A helical minibinder against a BLUF domain-containing protein

The binder covered a surface of strands and an adjoining helix on a BLUF domain-containing protein from Hydrogenophaga, where nonpolar side chains lay among charged and polar ones. All structures and effects described here came from a structure prediction model, not from measurement, and real binding may differ.

Target sequence: MALFEIIYTSLATRDLPPHELSQLLDKARASNASLGITGMMIYHRREFMQLIEGEQPVVEALYERIAGDPRHQQLRKIWDGPIRERGFSDWGMAFVAPDEMALRGKPGYQDLLDRGLHVTPGETIGKKLLLALRDDFL

Starting binder sequence: DEIEEEVLEYIRKLLRIIVRQENGEELDEEEEEEMKELVRVIARLIKEAEKNGSRITRILRRLLRIILALLNGDDDDDEDFEEFLREFRREQ

The first helix of the 92-residue binder lay across target Arg76 to Trp79 and reached Ile125 and Lys128. A binder loop met target Leu11 and Gln74, and the third helix spanned target Thr9, Leu129, Leu133 and Asp136.

The first mutant combined Arg55 to Lys, Ile59 to Met and Leu63 to Val. The arginine had touched target Leu11, the isoleucine Thr9 and Glu47, and the leucine Ile78, Leu129 and Leu133. Predicted binding was essentially unchanged, and the start remained the working design. The lysine disengaged, while methionine and valine both reached target Met49, so gains may have offset losses.

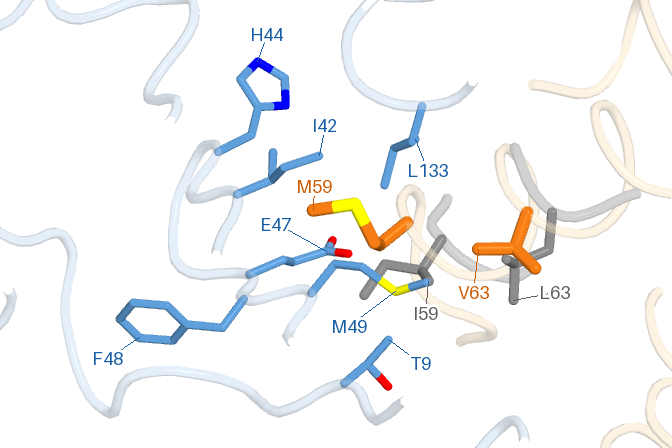
Ile59 to Met and Leu63 to Val near target Glu47, Met49 and Leu133, with old side chains gray, new ones orange and target residues blue. Each close-up shows one of several predicted models, with close polar atoms joined by dashes; the discussion ignores those that don't recur across predictions.

Arg12 to Glu, Glu22 to Asp and Ile56 to Asn changed residues that respectively hydrogen-bonded to the target backbone at Lys77 and Ile78, paired with Lys128, and touched Leu11 and Gln74. This mutant underperformed in silico. The aspartate kept the salt bridge, but the asparagine made little contact, and the glutamate, unable to donate the backbone hydrogen bonds, rested on target Trp79. Either loss could have mattered.

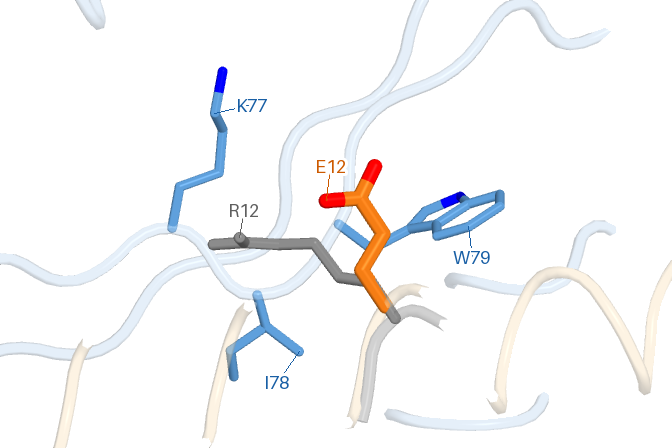
Arg12 to Glu beside target Lys77, Ile78 and Trp79.

Next came Leu8 to Thr, Ile56 to Gln and Ile66 to Arg, replacing nonpolar contacts with target Arg76, Leu11, Gln74, Ala132 and Leu133. The swaps were predicted to weaken binding greatly. The glutamine hydrogen-bonded to target Thr9 and Gln74 and the arginine paired with Asp136, but these bonds perhaps failed to repay the cost of stripping water from polar groups.

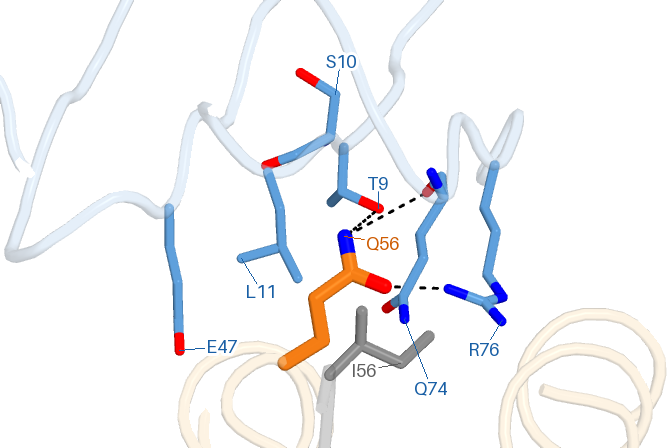
Ile56 to Gln among target Thr9, Leu11 and Gln74.

In the first helix, Glu4 to Asp altered a partner of target Arg76, while Leu15 to Val and Arg16 to Tyr altered neighbors of Trp79. Together they were predicted to destabilize the complex. Aspartate and valine kept those partners, but tyrosine found no steady contact, which suggested a cost to uncovering the tryptophan.

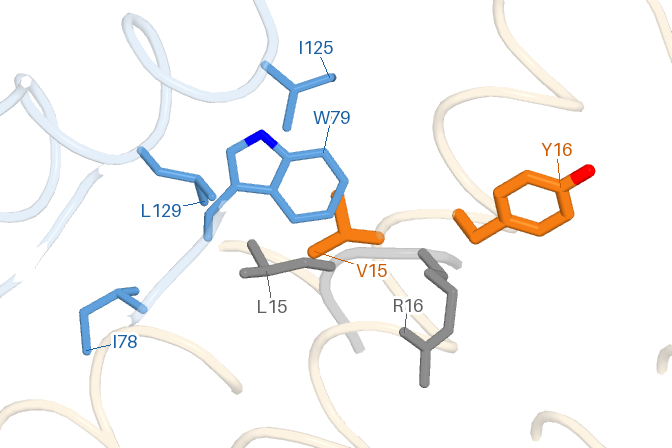
Leu15 to Val and Arg16 to Tyr near target Trp79 and Ile125.

Leu70 to Met changed a third-helix residue with no lasting target contact. It made little difference in silico. The methionine reached target Lys128, apparently too peripheral a contact to matter.

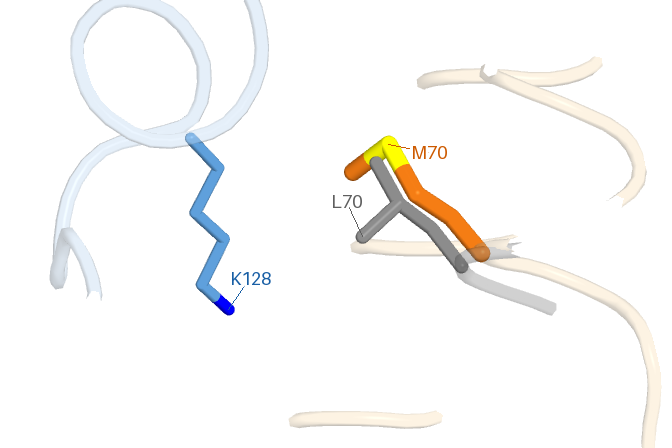
Leu70 to Met beside target Lys128.

Another mutant joined Arg16 to Asp, Arg58 to Asn and Ile66 to Phe. The arginines had touched target Trp79 and Glu47, respectively, and the isoleucine Ala132 and Leu133. It underperformed badly in silico. Both shorter replacements largely lost contact, while the ring lay against target Lys128, Leu129 and Ala132. Lost reach or added bulk could have been responsible.

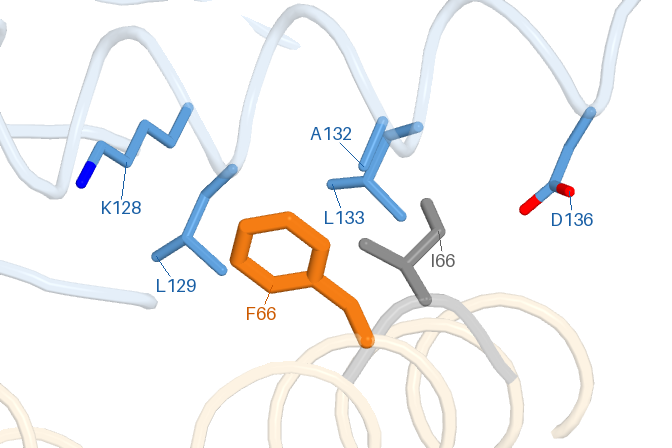
Ile66 to Phe against target Lys128, Leu129 and Ala132.

Glu22 to Arg, Ile66 to Thr and Gly73 to Glu replaced, in turn, the partner of target Lys128, a neighbor of Ala132 and Leu133, and an unengaged residue. The mutant outperformed the start in silico and became the working design. Threonine touched target Leu129 and Ala132, and binder Arg12 and Leu15 gained nonpolar contacts. The new arginine faced a like charge, so improved seating elsewhere seemed the likelier cause, though no single swap could be credited.

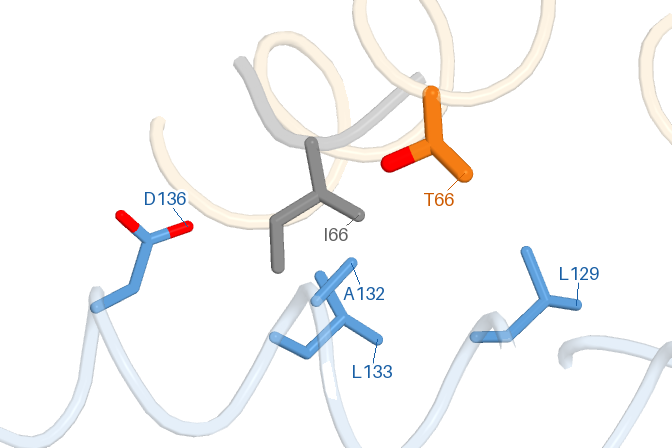
Ile66 to Thr near target Leu129, Ala132 and Leu133.

On this background, Glu4 to Phe and Arg62 to Leu replaced salt-bridge partners of target Arg76 and Asp136, and Arg16 to His replaced a neighbor of Trp79. Binding was predicted to weaken sharply. The nonpolar replacements still touched the charged target residues but could not pair with them, and histidine only grazed the tryptophan. New salt bridges from binder Glu5 and Arg65 apparently did not compensate.

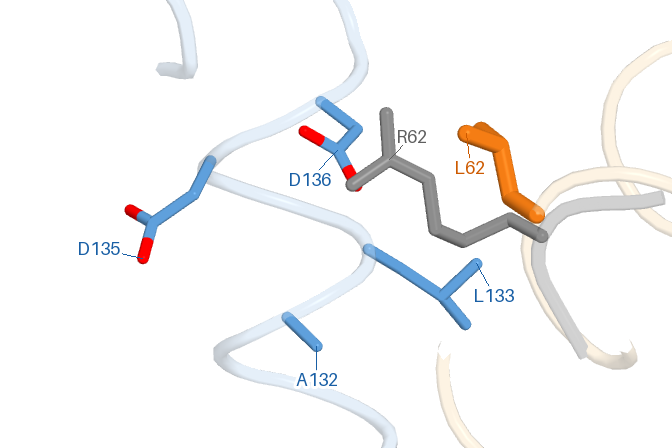
Arg62 to Leu beside target Leu133 and Asp136.

Ile59 to Val removed one carbon from a third-helix residue nestled among target Thr9, Met49 and Leu133. This alone was predicted to destabilize the complex severely. Valine kept only the methionine contact, and binder Arg55 lost the hydrogen bonds it now made to target Gln74. The shorter side chain probably underfilled the site and unsettled the loop.

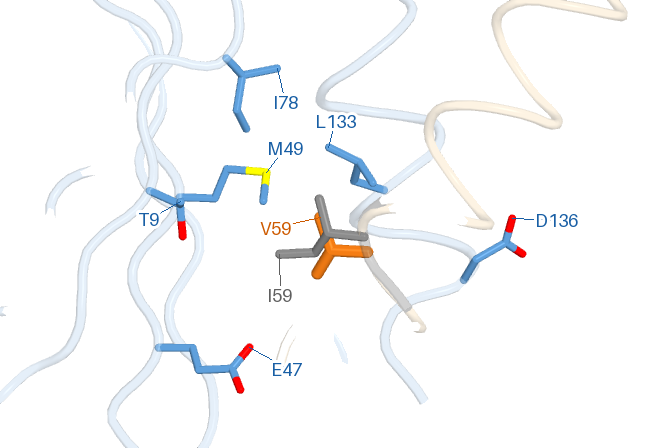
Ile59 to Val among target Thr9, Met49 and Leu133.

Arg55 to His, Ile59 to Leu and Arg62 to Ala changed that same site and the flanking arginines, which bonded to target Gln74 and Asp136. In silico, the mutant underperformed by a wide margin. Histidine kept a hydrogen bond but left target Ser10 and Leu11, leucine left Met49, and alanine scarcely reached the target. The losses may have been cumulative.

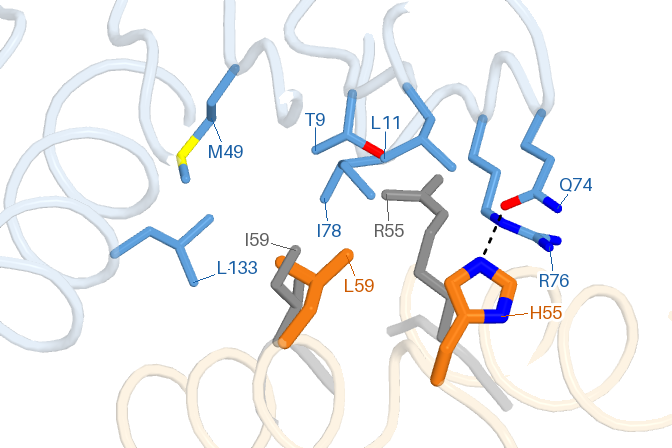
Arg55 to His and Ile59 to Leu near target Thr9, Gln74 and Leu133.

Leu8 to Met altered a first-helix residue resting against target Arg76. The swap was predicted to weaken binding substantially. Methionine shifted to target Ile78, and binder Arg12 lost its nonpolar contacts with that strand, suggesting that the flexible side chain had disturbed the seating of the helix.

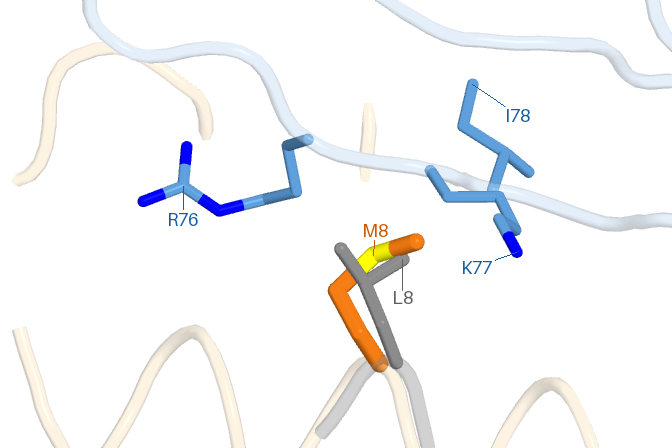
Leu8 to Met beside target Arg76 and Ile78.

Arg16 to Met, Ile59 to Leu and Arg62 to Lys revisited the contacts with target Trp79, Leu133 and Asp136. The mutant roughly matched the working design in silico and was not adopted. Each replacement still touched that partner, although lysine formed no salt bridge. Preserving reach, nonpolar volume and positive charge, respectively, seemed sufficient.

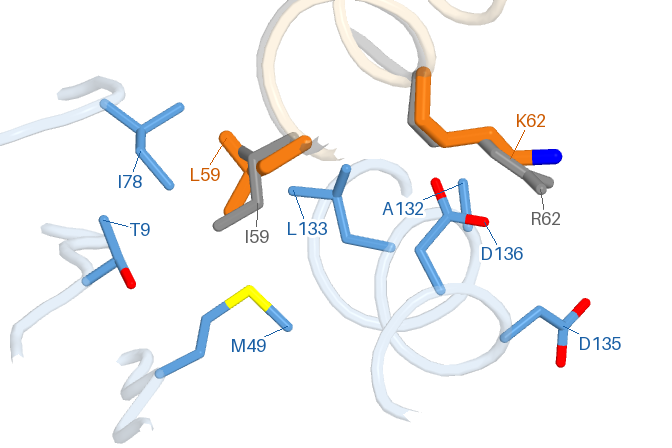
Ile59 to Leu and Arg62 to Lys near target Thr9, Leu133 and Asp136.

Arg55 to Phe replaced the loop residue that lay along target Ser10 and Leu11 and hydrogen-bonded to the side chain and backbone of Gln74. A large destabilization of the complex was predicted. The ring still covered the serine and leucine but could not form those bonds, which was the likely cost.

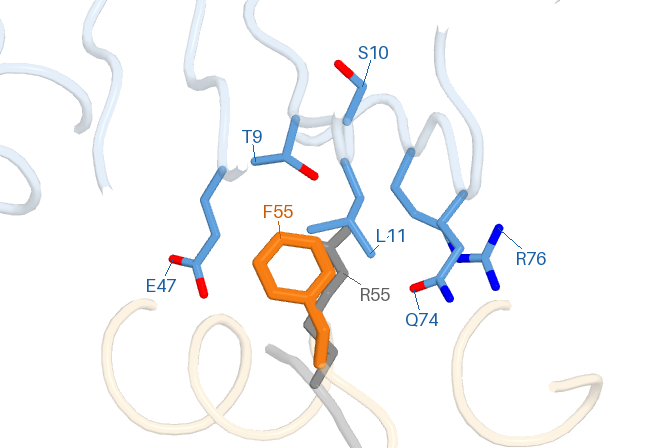
Arg55 to Phe among target Ser10, Leu11 and Gln74.

Leu63 to Val, now alone, shortened a third-helix residue touching target Ile78, Leu129 and Leu133. It was predicted to strengthen binding and entered the working design. Valine retained only target Leu129, so the contacts did not explain the gain. It may have eased crowding, a benefit perhaps masked in the first mutant by the other swaps or the different background.

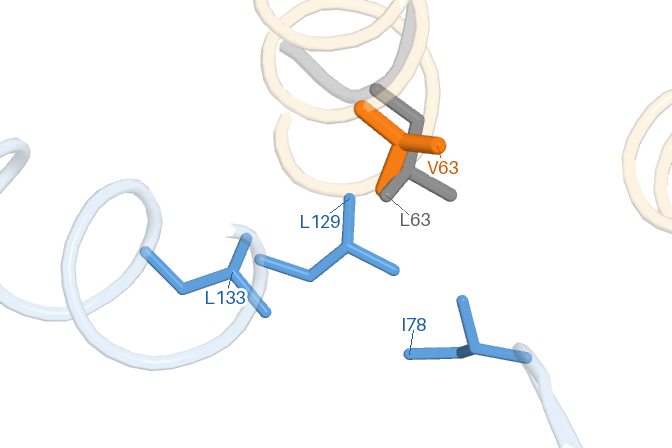
Leu63 to Val near target Ile78, Leu129 and Leu133.

Asp1 to Ala, Leu8 to Phe and Ile56 to Phe followed. The leucine had touched target Arg76 and Ile78, whereas the other two only brushed the surface. This mutant underperformed in silico. Both rings made broader contact, including with target Thr9, but binder Arg55 lost its hydrogen bonds to target Thr9 and Gln74, possibly because it was crowded out.

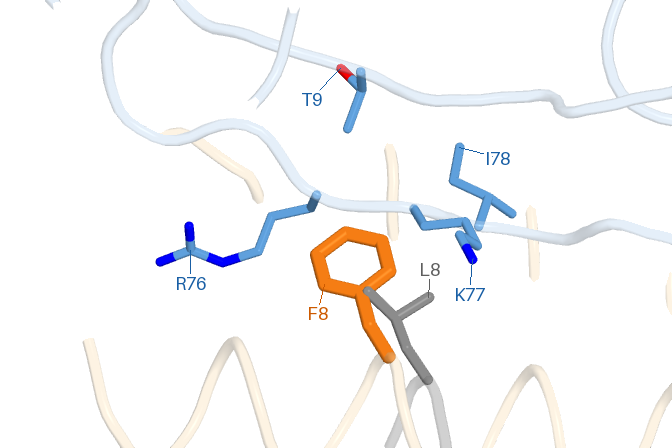
Leu8 to Phe beside target Thr9, Arg76 and Ile78.

Arg55 to Phe was repeated in the new working design, where the arginine bonded to target Thr9 as well as Gln74. Again binding was predicted to weaken greatly. The ring touched target Thr9, Ser10 and Glu47, apparently a poor exchange for the hydrogen bonds.

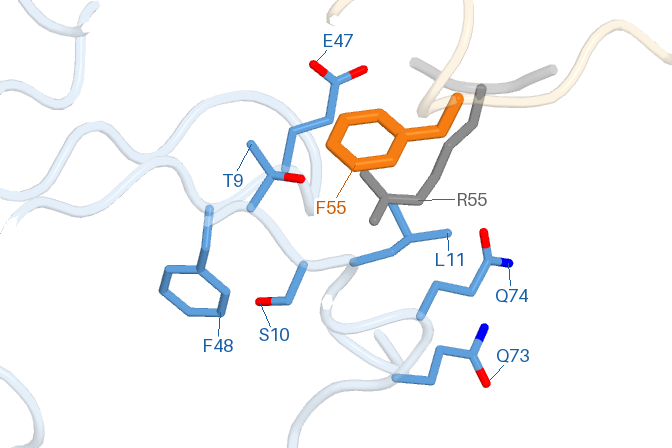
Arg55 to Phe near target Thr9, Glu47 and Gln74.

Asp1 to Glu, Ile56 to Asn and Glu73 to Trp changed residues in glancing contact with target Arg76, Thr9 and Lys128. The combination was predicted to destabilize the complex strongly. The new glutamate paired with target Arg76, but asparagine and tryptophan hardly engaged. Binder Arg55 lost its bonds to target Thr9 and the Gln74 backbone, suggesting a disturbed loop.

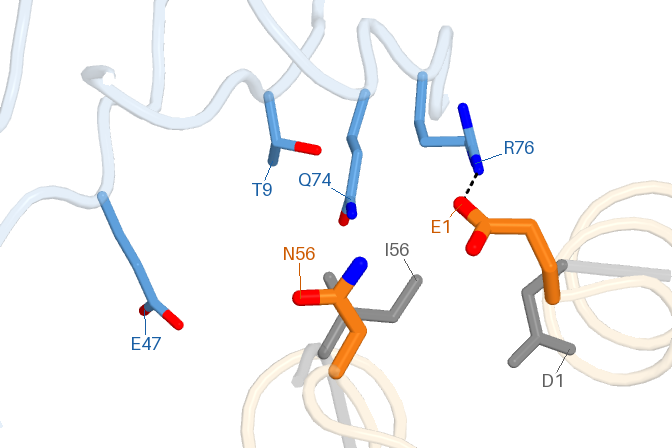
Ile56 to Asn and Asp1 to Glu near target Thr9, Gln74 and Arg76.

The best design overall carried Glu22 to Arg, Leu63 to Val, Ile66 to Thr and Gly73 to Glu. It far outperformed the start in silico, and its interface was predicted with confidence.

Final binder sequence: DEIEEEVLEYIRKLLRIIVRQRNGEELDEEEEEEMKELVRVIARLIKEAEKNGSRITRILRRVLRTILALLNEDDDDDEDFEEFLREFRREQ

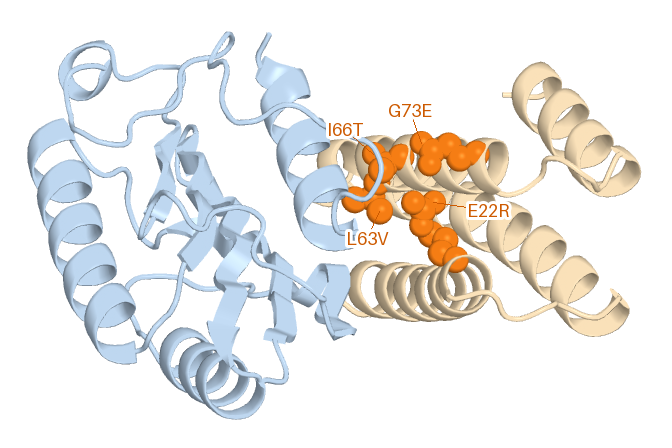
The final complex, with the target pale blue, the binder pale orange and side chains that differ from the start as orange spheres.

The predictions favored a binder with Arg55 hydrogen-bonded to target Thr9 and Gln74, and with isoleucine at position 59 filling the space by target Met49 and Leu133. Leucine or methionine at 59 was tolerated alongside other swaps, but valine alone was not, whereas position 63 preferred valine to leucine. Along the first helix, the favored arrangement kept Leu8 against target Arg76, Arg12 bonded to the target backbone, and Leu15 and a long side chain at 16 over target Trp79. Combined swaps also pointed, less firmly, to a positive residue at 62 facing target Asp136, a compact one at 66 and isoleucine at 56. The predictions argued against uncovering the tryptophan, replacing binder Leu8, or gaining aromatic contact at the expense of the loop's hydrogen bonds.